# Side-chain edits in a minibinder against a Thermotogae tail assembly chaperone

The target was a tail assembly chaperone from Thermotogae.

Target sequence: MKHEIITPFYRKTVRINEYNVTFKPLPGSKIFLLSPALKIAPKLEKGGIDLTTEELDAVLSLAEAVIDSWDFGPEKGEVLKVTKENIGLFQFTDLMKILTNSIMMAFPKGELEDFPEGSEKEQKTITKS

Starting binder sequence: MKTEKEIRRESLEELKEALLILAVRFRAYVENEIENVKESDMSEEEKEKEIKQLKELLDEILSAAEEGVKEVEEILEELDQ

Modelled complex:
Amino acid sequence: MKHEIITPFYRKTVRINEYNVTFKPLPGSKIFLLSPALKIAPKLEKGGIDLTTEELDAVLSLAEAVIDSWDFGPEKGEVLKVTKENIGLFQFTDLMKILTNSIMMAFPKGELEDFPEGSEKEQKTITKS
Amino acid sequence: MKTEKEIRRESLEELKEALLILAVRFRAYVENEIENVKESDMSEEEKEKEIKQLKELLDEILSAAEEGVKEVEEILEELDQ
Repeated sequence: MKHEIITPFYRKTVRINEYNVTFKPLPGSKIFLLSPALKIAPKLEKGGIDLTTEELDAVLSLAEAVIDSWDFGPEKGEVLKVTKENIGLFQFTDLMKILTNSIMMAFPKGELEDFPEGSEKEQKTITKS
Repeated sequence: MKTEKEIRRESLEELKEALLILAVRFRAYVENEIENVKESDMSEEEKEKEIKQLKELLDEILSAAEEGVKEVEEILEELDQ
């Protein structure tokens, strides 16, 4: 009766500047992170100058929830742990790419994605029988 | 190669696309969950509560995505002055 909405094991690796960042699906228990971050992500283009601490925390929280791994770190040193503090070290243009991919990973695959848009104007989004 | 302005525009366009795709996917997800609740063994009172919560979540996410798109469009206009 209930459908699996997202496979939790899907991973996507994206090149961001000179680093590789691997994204995972947003867990269902963390869907509440979406709406605050969606509103704020565009403001990163302006360098984040107008962001409050709460707004910055919202975008970093979403990114932290969907970054699985990366090779980000100093050239001579260990890879940094995936944390909000370390995600915040990215330049604003790179952070915006991270957020764009974080948003795309909320529902990257699943039964809903097997039935593309254009055919889902009724309450039935899964089948075209 | 690409200018800084073109790079910034491209990033904003990609974010706008992500927001629009999320809105479409999330609506489809919630509509499916509502149907699952309607077909479940829950009491009618429990079904009504769950459906209300799902609709509230959908409205919240769609509103946030719409606000994000508007912000992207405003920034794009400023960029193109």

All structures and binding effects described here were predicted by computation, and none was measured in the laboratory.

## The two binder helices

Trial 1 made E14V, R25H and E67A in the starting binder, the first incumbent. E14 had grazed target T100, R25 lay against target F107, and E67 against target K39. The result was a large predicted loss. V14 and H25 kept their partners, but A67 had none. The binder shifted, separating A18 from target I103 and I21 from target M104, so lost hydrophobic packing may have contributed.

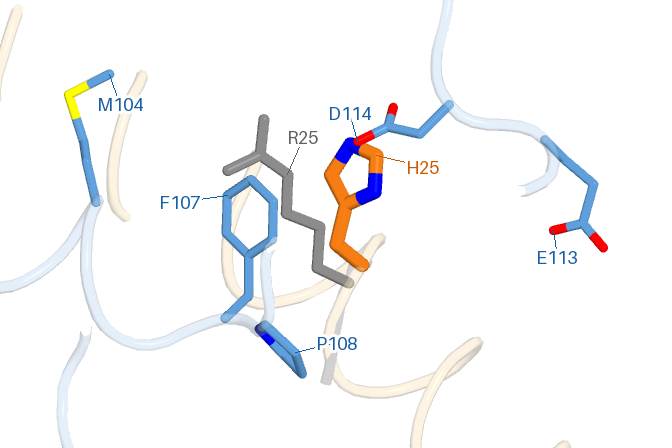
R25H near target M104, F107 and P108, with the old side chain gray, the new one orange and target residues blue. Each close-up shows one of several predicted models, with close polar atoms joined by dashes; the description keeps to bonds found in a majority of the models.

Trial 2 combined L15F, I21F and I61Y. L15 had touched target A41, P42, M96 and T100, I21 had met target M104, and I61 target L34 and S35. Predicted binding was much weaker, with no reliable placement of the binder. These aromatic rings may together have been too bulky for sites that had held aliphatic chains.

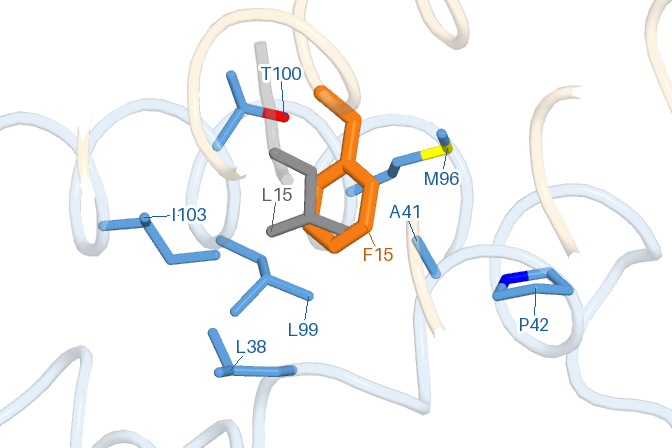
L15F among target A41, P42, M96 and T100.

Trial 3 introduced A65T and G68I in the second helix, where both original residues had brushed target L38 and G68 had also brushed target P42. The variant came out far behind in the prediction, and its position on the target was uncertain. Branched side chains may have crowded this close approach.

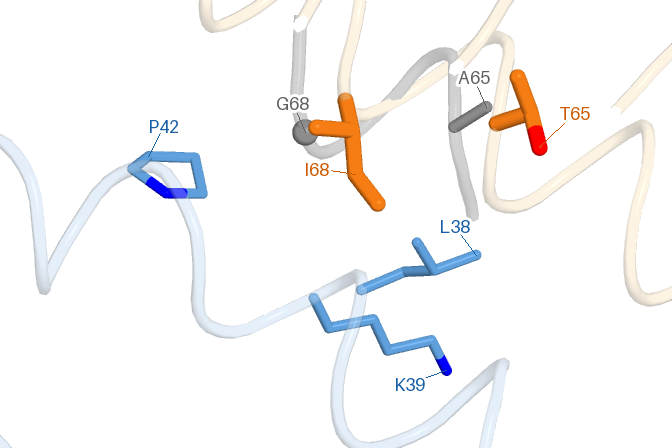
G68I and A65T near target L38, K39 and P42.

## The hydrophobic center and its surroundings

Trial 4 made L22F, G68A and I75M. L22 had rested on target L38, I103 and F107, G68 had skimmed target L38 and P42, and I75 lay against target P42 and K46. The combination was computed to be favorable and became the incumbent.

F22 kept the leucine's partners and added target L34, A68 settled against target P42, and M75 retained the isoleucine's contacts. As the binder shifted, L19 gained target I103, while L12 lost target M96 and L15 lost target P42 and T100. The ring may have filled the hydrophobic center better, and alanine both supplies a methyl group and favors a helix more than glycine does. No edit could be credited individually.

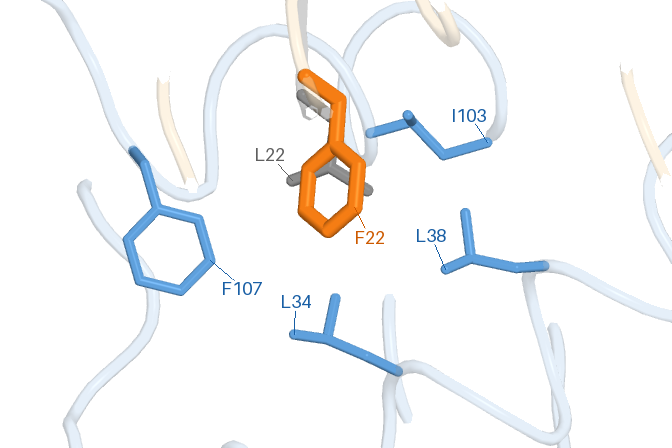
L22F among target L34, L38, I103 and F107, with the old binder overlaid on the new pose.

Trial 5 made F22V and A68L, replacing the ring that met target L34, L38, I103 and F107 and the methyl group on target P42. This was a far poorer predicted binder, with no dependable pose. Valine may have underfilled the center, while leucine, like isoleucine before it, may have been too large for position 68.

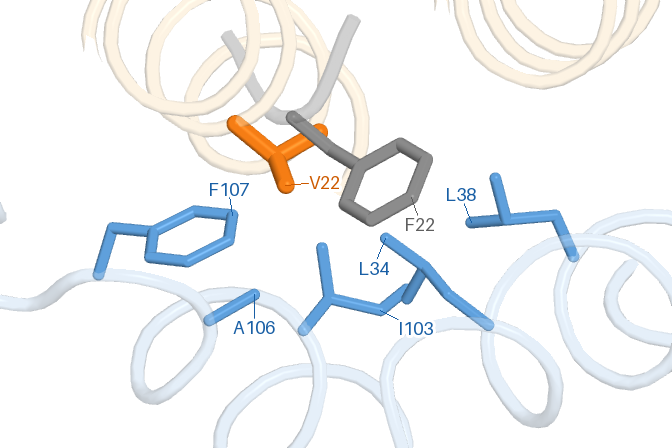
F22V beside target L34, L38, I103 and F107.

Trial 6 applied K49R and E66D to residues without steady target contact. Predicted binding was essentially unchanged, and the incumbent stayed. Both replacements kept their charge and remained off the interface, which probably explains the tolerance.

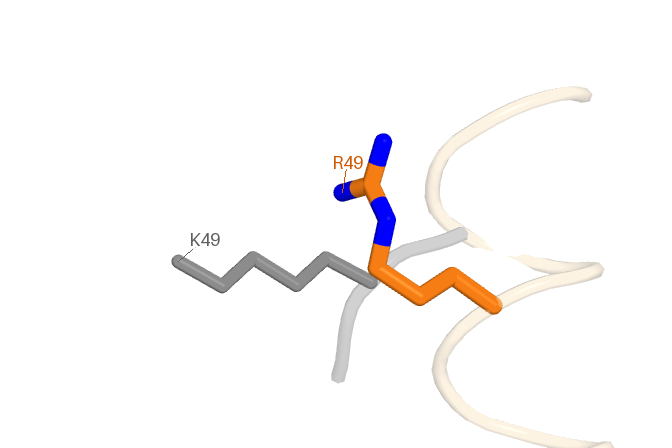
K49R, with no target residue close enough to be drawn.

Trial 7 paired S11A with V72A. S11 had lightly touched target E45 and M96, and V72 sat against target P42. The pair was computed to be strongly unfavorable. A11 pressed on target M96 and L15 regained target P42, but A72 only grazed that proline and L19 lost target I103. Shortening the valine plausibly removed support that the new contacts could not replace.

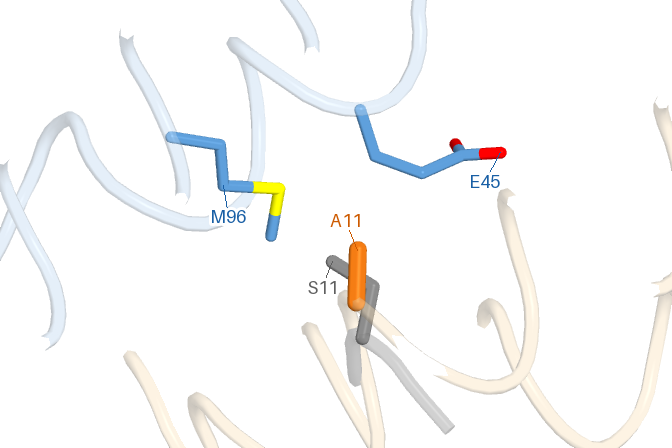
S11A beside target E45 and M96.

Trial 8 combined R8F, L15N and F22E. R8 had formed a salt bridge with target E45, L15 met target A41 and M96, and F22 occupied the hydrophobic center. The predicted loss was large, and no binding arrangement was convincing. The edits removed the arginine's charge and put polar groups where nonpolar ones had packed, either of which could have been costly.

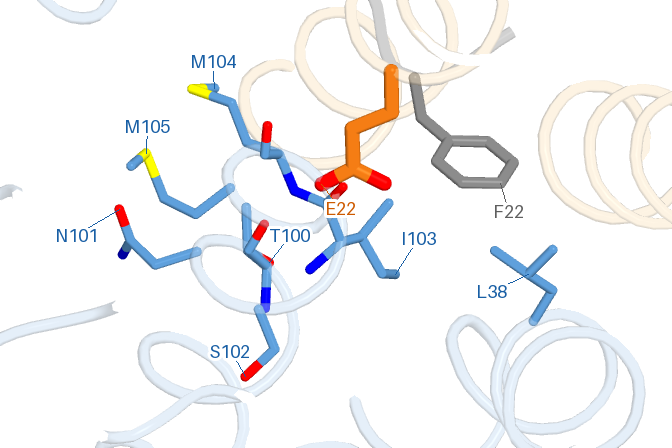
F22E near target L38, I103 and M104, with the variant overlaid on the earlier design's pose.

Trial 9 made M1H and A64V. M1 had no steady target partner, whereas A64 lay against target S35, L38 and K39. The variant came out ahead in the prediction and became the incumbent. H1 stayed off the interface, and V64 kept the alanine's partners. Fuller packing by valine was the likelier cause, although it added no new partner and was not tested alone.

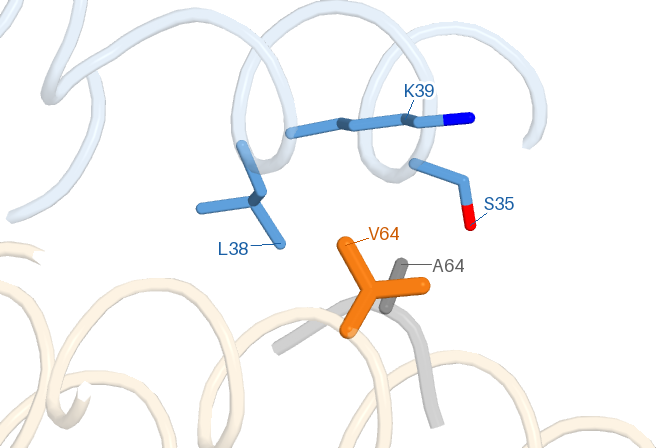
A64V against target S35, L38 and K39.

## The F107 patch and the interface margins

Trial 10 introduced A18I, R25L and F26I. A18 had fitted against target T100, I103 and M104. R25 had hydrogen-bonded to the backbone of target M104 and rested on target F107 and P108, while F26 touched target I31 and F107. Predicted binding was far weaker, and the complex was poorly defined. Crowding at position 18, loss of the arginine's hydrogen-bond donors and removal of the ring were all possible causes.

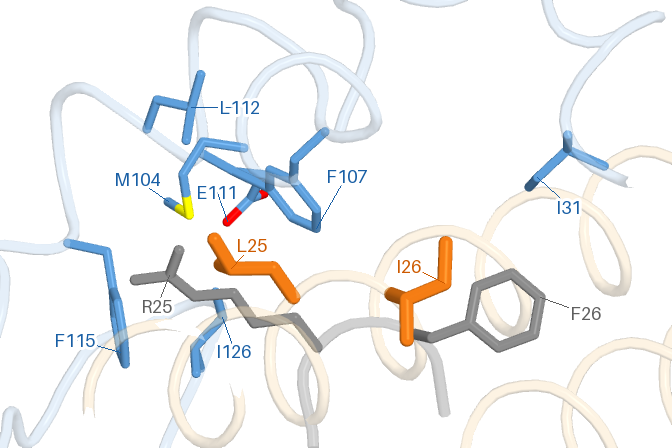
R25L and F26I near target I31, M104 and F107.

Trial 11 made K38R and K55R at binder positions lacking steady target contact. The variant came out about level in the prediction and was not kept. Neither arginine found a lasting partner, so the exchanges probably left the interface undisturbed.

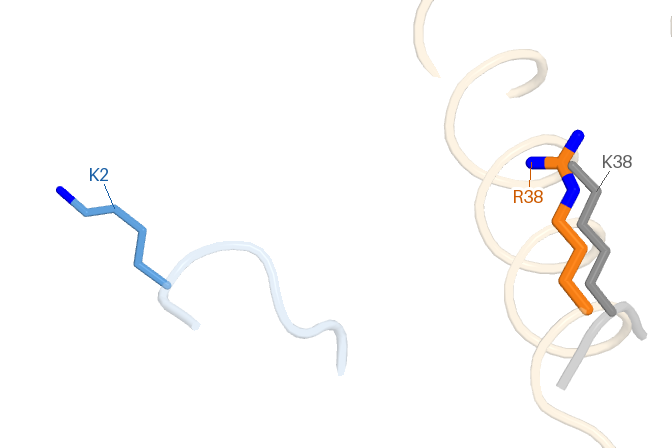
Binder K38R near target K2.

Trial 12 paired E14D with Q53E. E14 had only skimmed target T100, and Q53 had no steady contact. The pair was computed to be roughly neutral, leaving the incumbent in place. D14 still grazed the threonine, and E53 stayed clear of the target. Binder E39 gained a hydrogen bond to target H3, without evident predicted benefit.

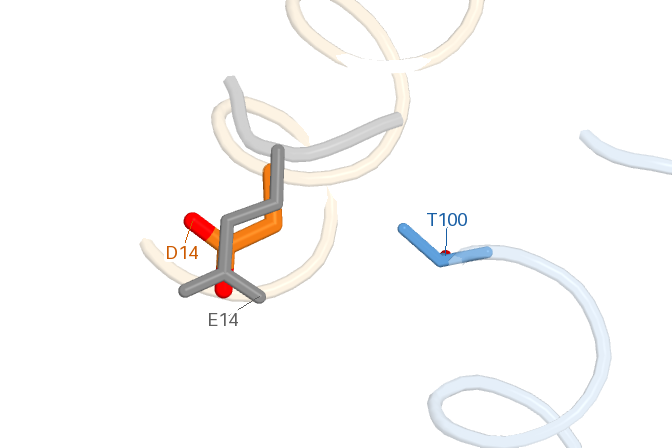
E14D beside target T100.

Trial 13 made A18K and M75Q. A18 had nestled against target T100, I103 and M104, and M75 now lay along target P42, E45 and K46. The result was a much poorer predicted binder that could not be placed with confidence. A long, charged lysine probably suited the close, largely nonpolar site at position 18 badly, though glutamine may also have weakened packing at position 75.

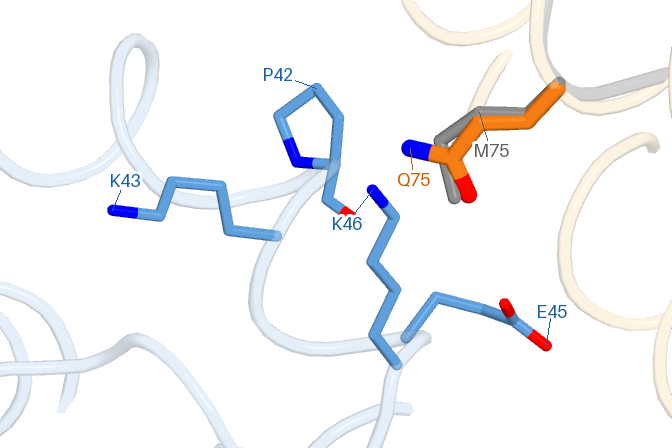
M75Q near target P42, E45 and K46, with the variant overlaid on the earlier design's pose.

## Around target I31 and P42

Trial 14 combined E66D, away from the interface, with E71Q, at a residue resting on target P42. Predicted binding changed little, and the incumbent was retained. D66 remained without a partner, Q71 kept the proline contact, and I61 picked up target S35. The length of the side chain at position 71 thus seemed to matter more than its charge.

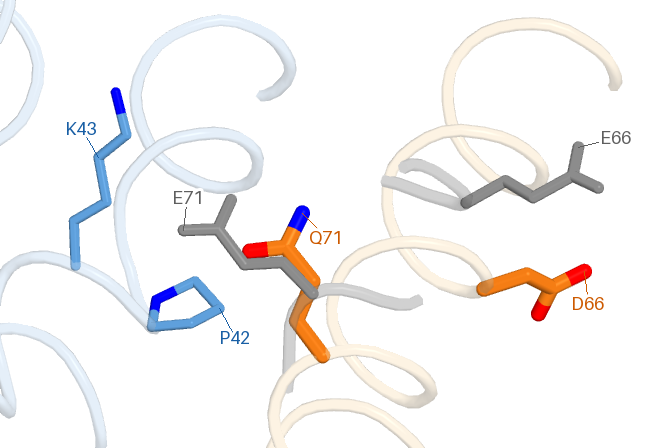
E71Q and E66D, with target P42 and K43.

Trial 15 made R8T, F26V and L57R. R8 had paired with target E45, F26 touched target I31 and F107, and L57 also met target I31. The variant fell far behind in the prediction. T8 lost the salt bridge, V26 kept the ring's partners, and R57 moved to target F32.

The binder shifted, bringing Y29 to target G28 and I61 to target F32, while A18 lost target T100, L19 lost target I103 and R25 lost target P108. Weaker anchoring near both target E45 and target I31 may have let it slip.

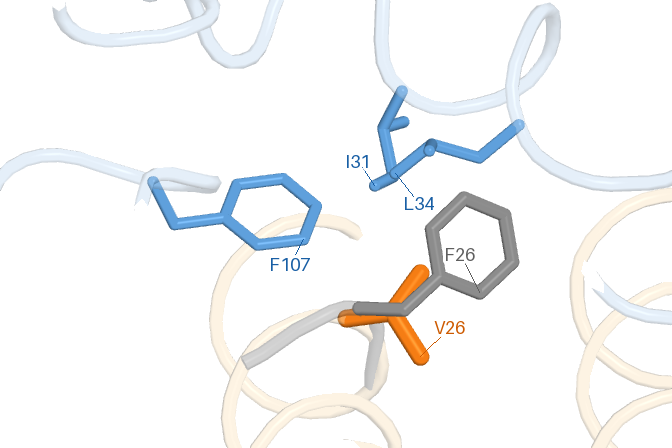
F26V near target I31, L34 and F107.

Trial 16 combined E14D, F26L and E71G. E14 had brushed target T100, F26 spanned target I31 and F107, and E71 lay on target P42. The set was computed to be strongly unfavorable. D14 still brushed the threonine, L26 kept only target F107, and G71 scarcely reached the proline. F22 gained target A106, but L19 lost target I103, R25 lost target P108 and L57 lost target I31. Since E14D had been tolerated in trial 12, reduced packing at positions 26 and 71 was the likelier explanation.

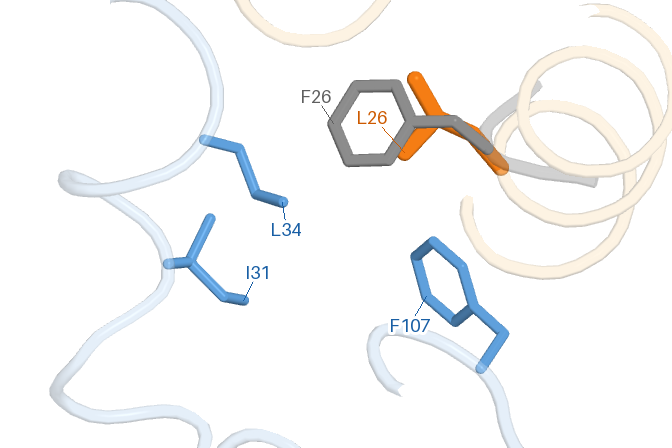
F26L near target I31, L34 and F107.

## The complete interface

The best design came from trial 9 and carried M1H, L22F, A64V, G68A and I75M. Its predicted binding was stronger than that of the starting binder, and its interface was modelled with confidence.

Final binder sequence: HKTEKEIRRESLEELKEALLIFAVRFRAYVENEIENVKESDMSEEEKEKEIKQLKELLDEILSVAEEAVKEVEEMLEELDQ

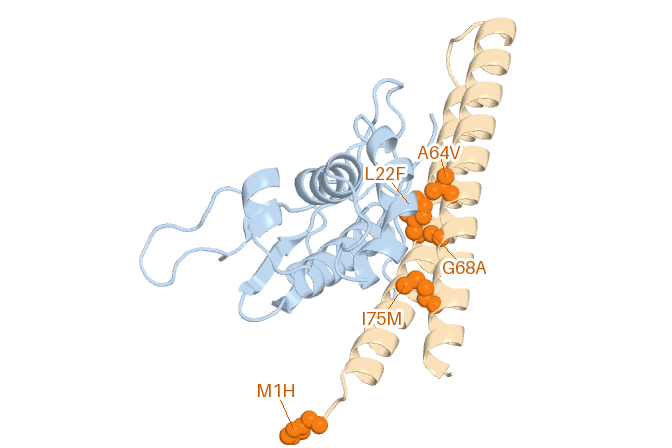
The final complex, with the target pale blue, the binder pale orange and side chains that differ from the start shown as orange spheres.

The predictions favored a largely hydrophobic binding face with side chains matched to the available space, although grouped edits left each individual preference an inference. At the center, they favored a large nonpolar residue, F22, against target L34, L38, I103 and F107, with aliphatic L15, L19, I21 and I61 around it. Aromatic F26 and Y29 covered target I31 and F107, with L57 also on target I31.

Close approaches suited compact residues: A18 against target T100, I103 and M104, V64 against target S35, L38 and K39, and A68 against target P42. That proline was also covered by V72, M75 and either glutamate or glutamine at position 71. At the edges, the favored designs kept R8 for its salt bridge to target E45 and R25 for its hydrogen bond to the backbone of target M104.

The predictions disfavored combinations that put bulky residues at positions 18 or 68, shrank positions 22, 26 or 72, placed polar groups in the hydrophobic face, or replaced R8 or R25. Conservative exchanges away from the interface made little predicted difference.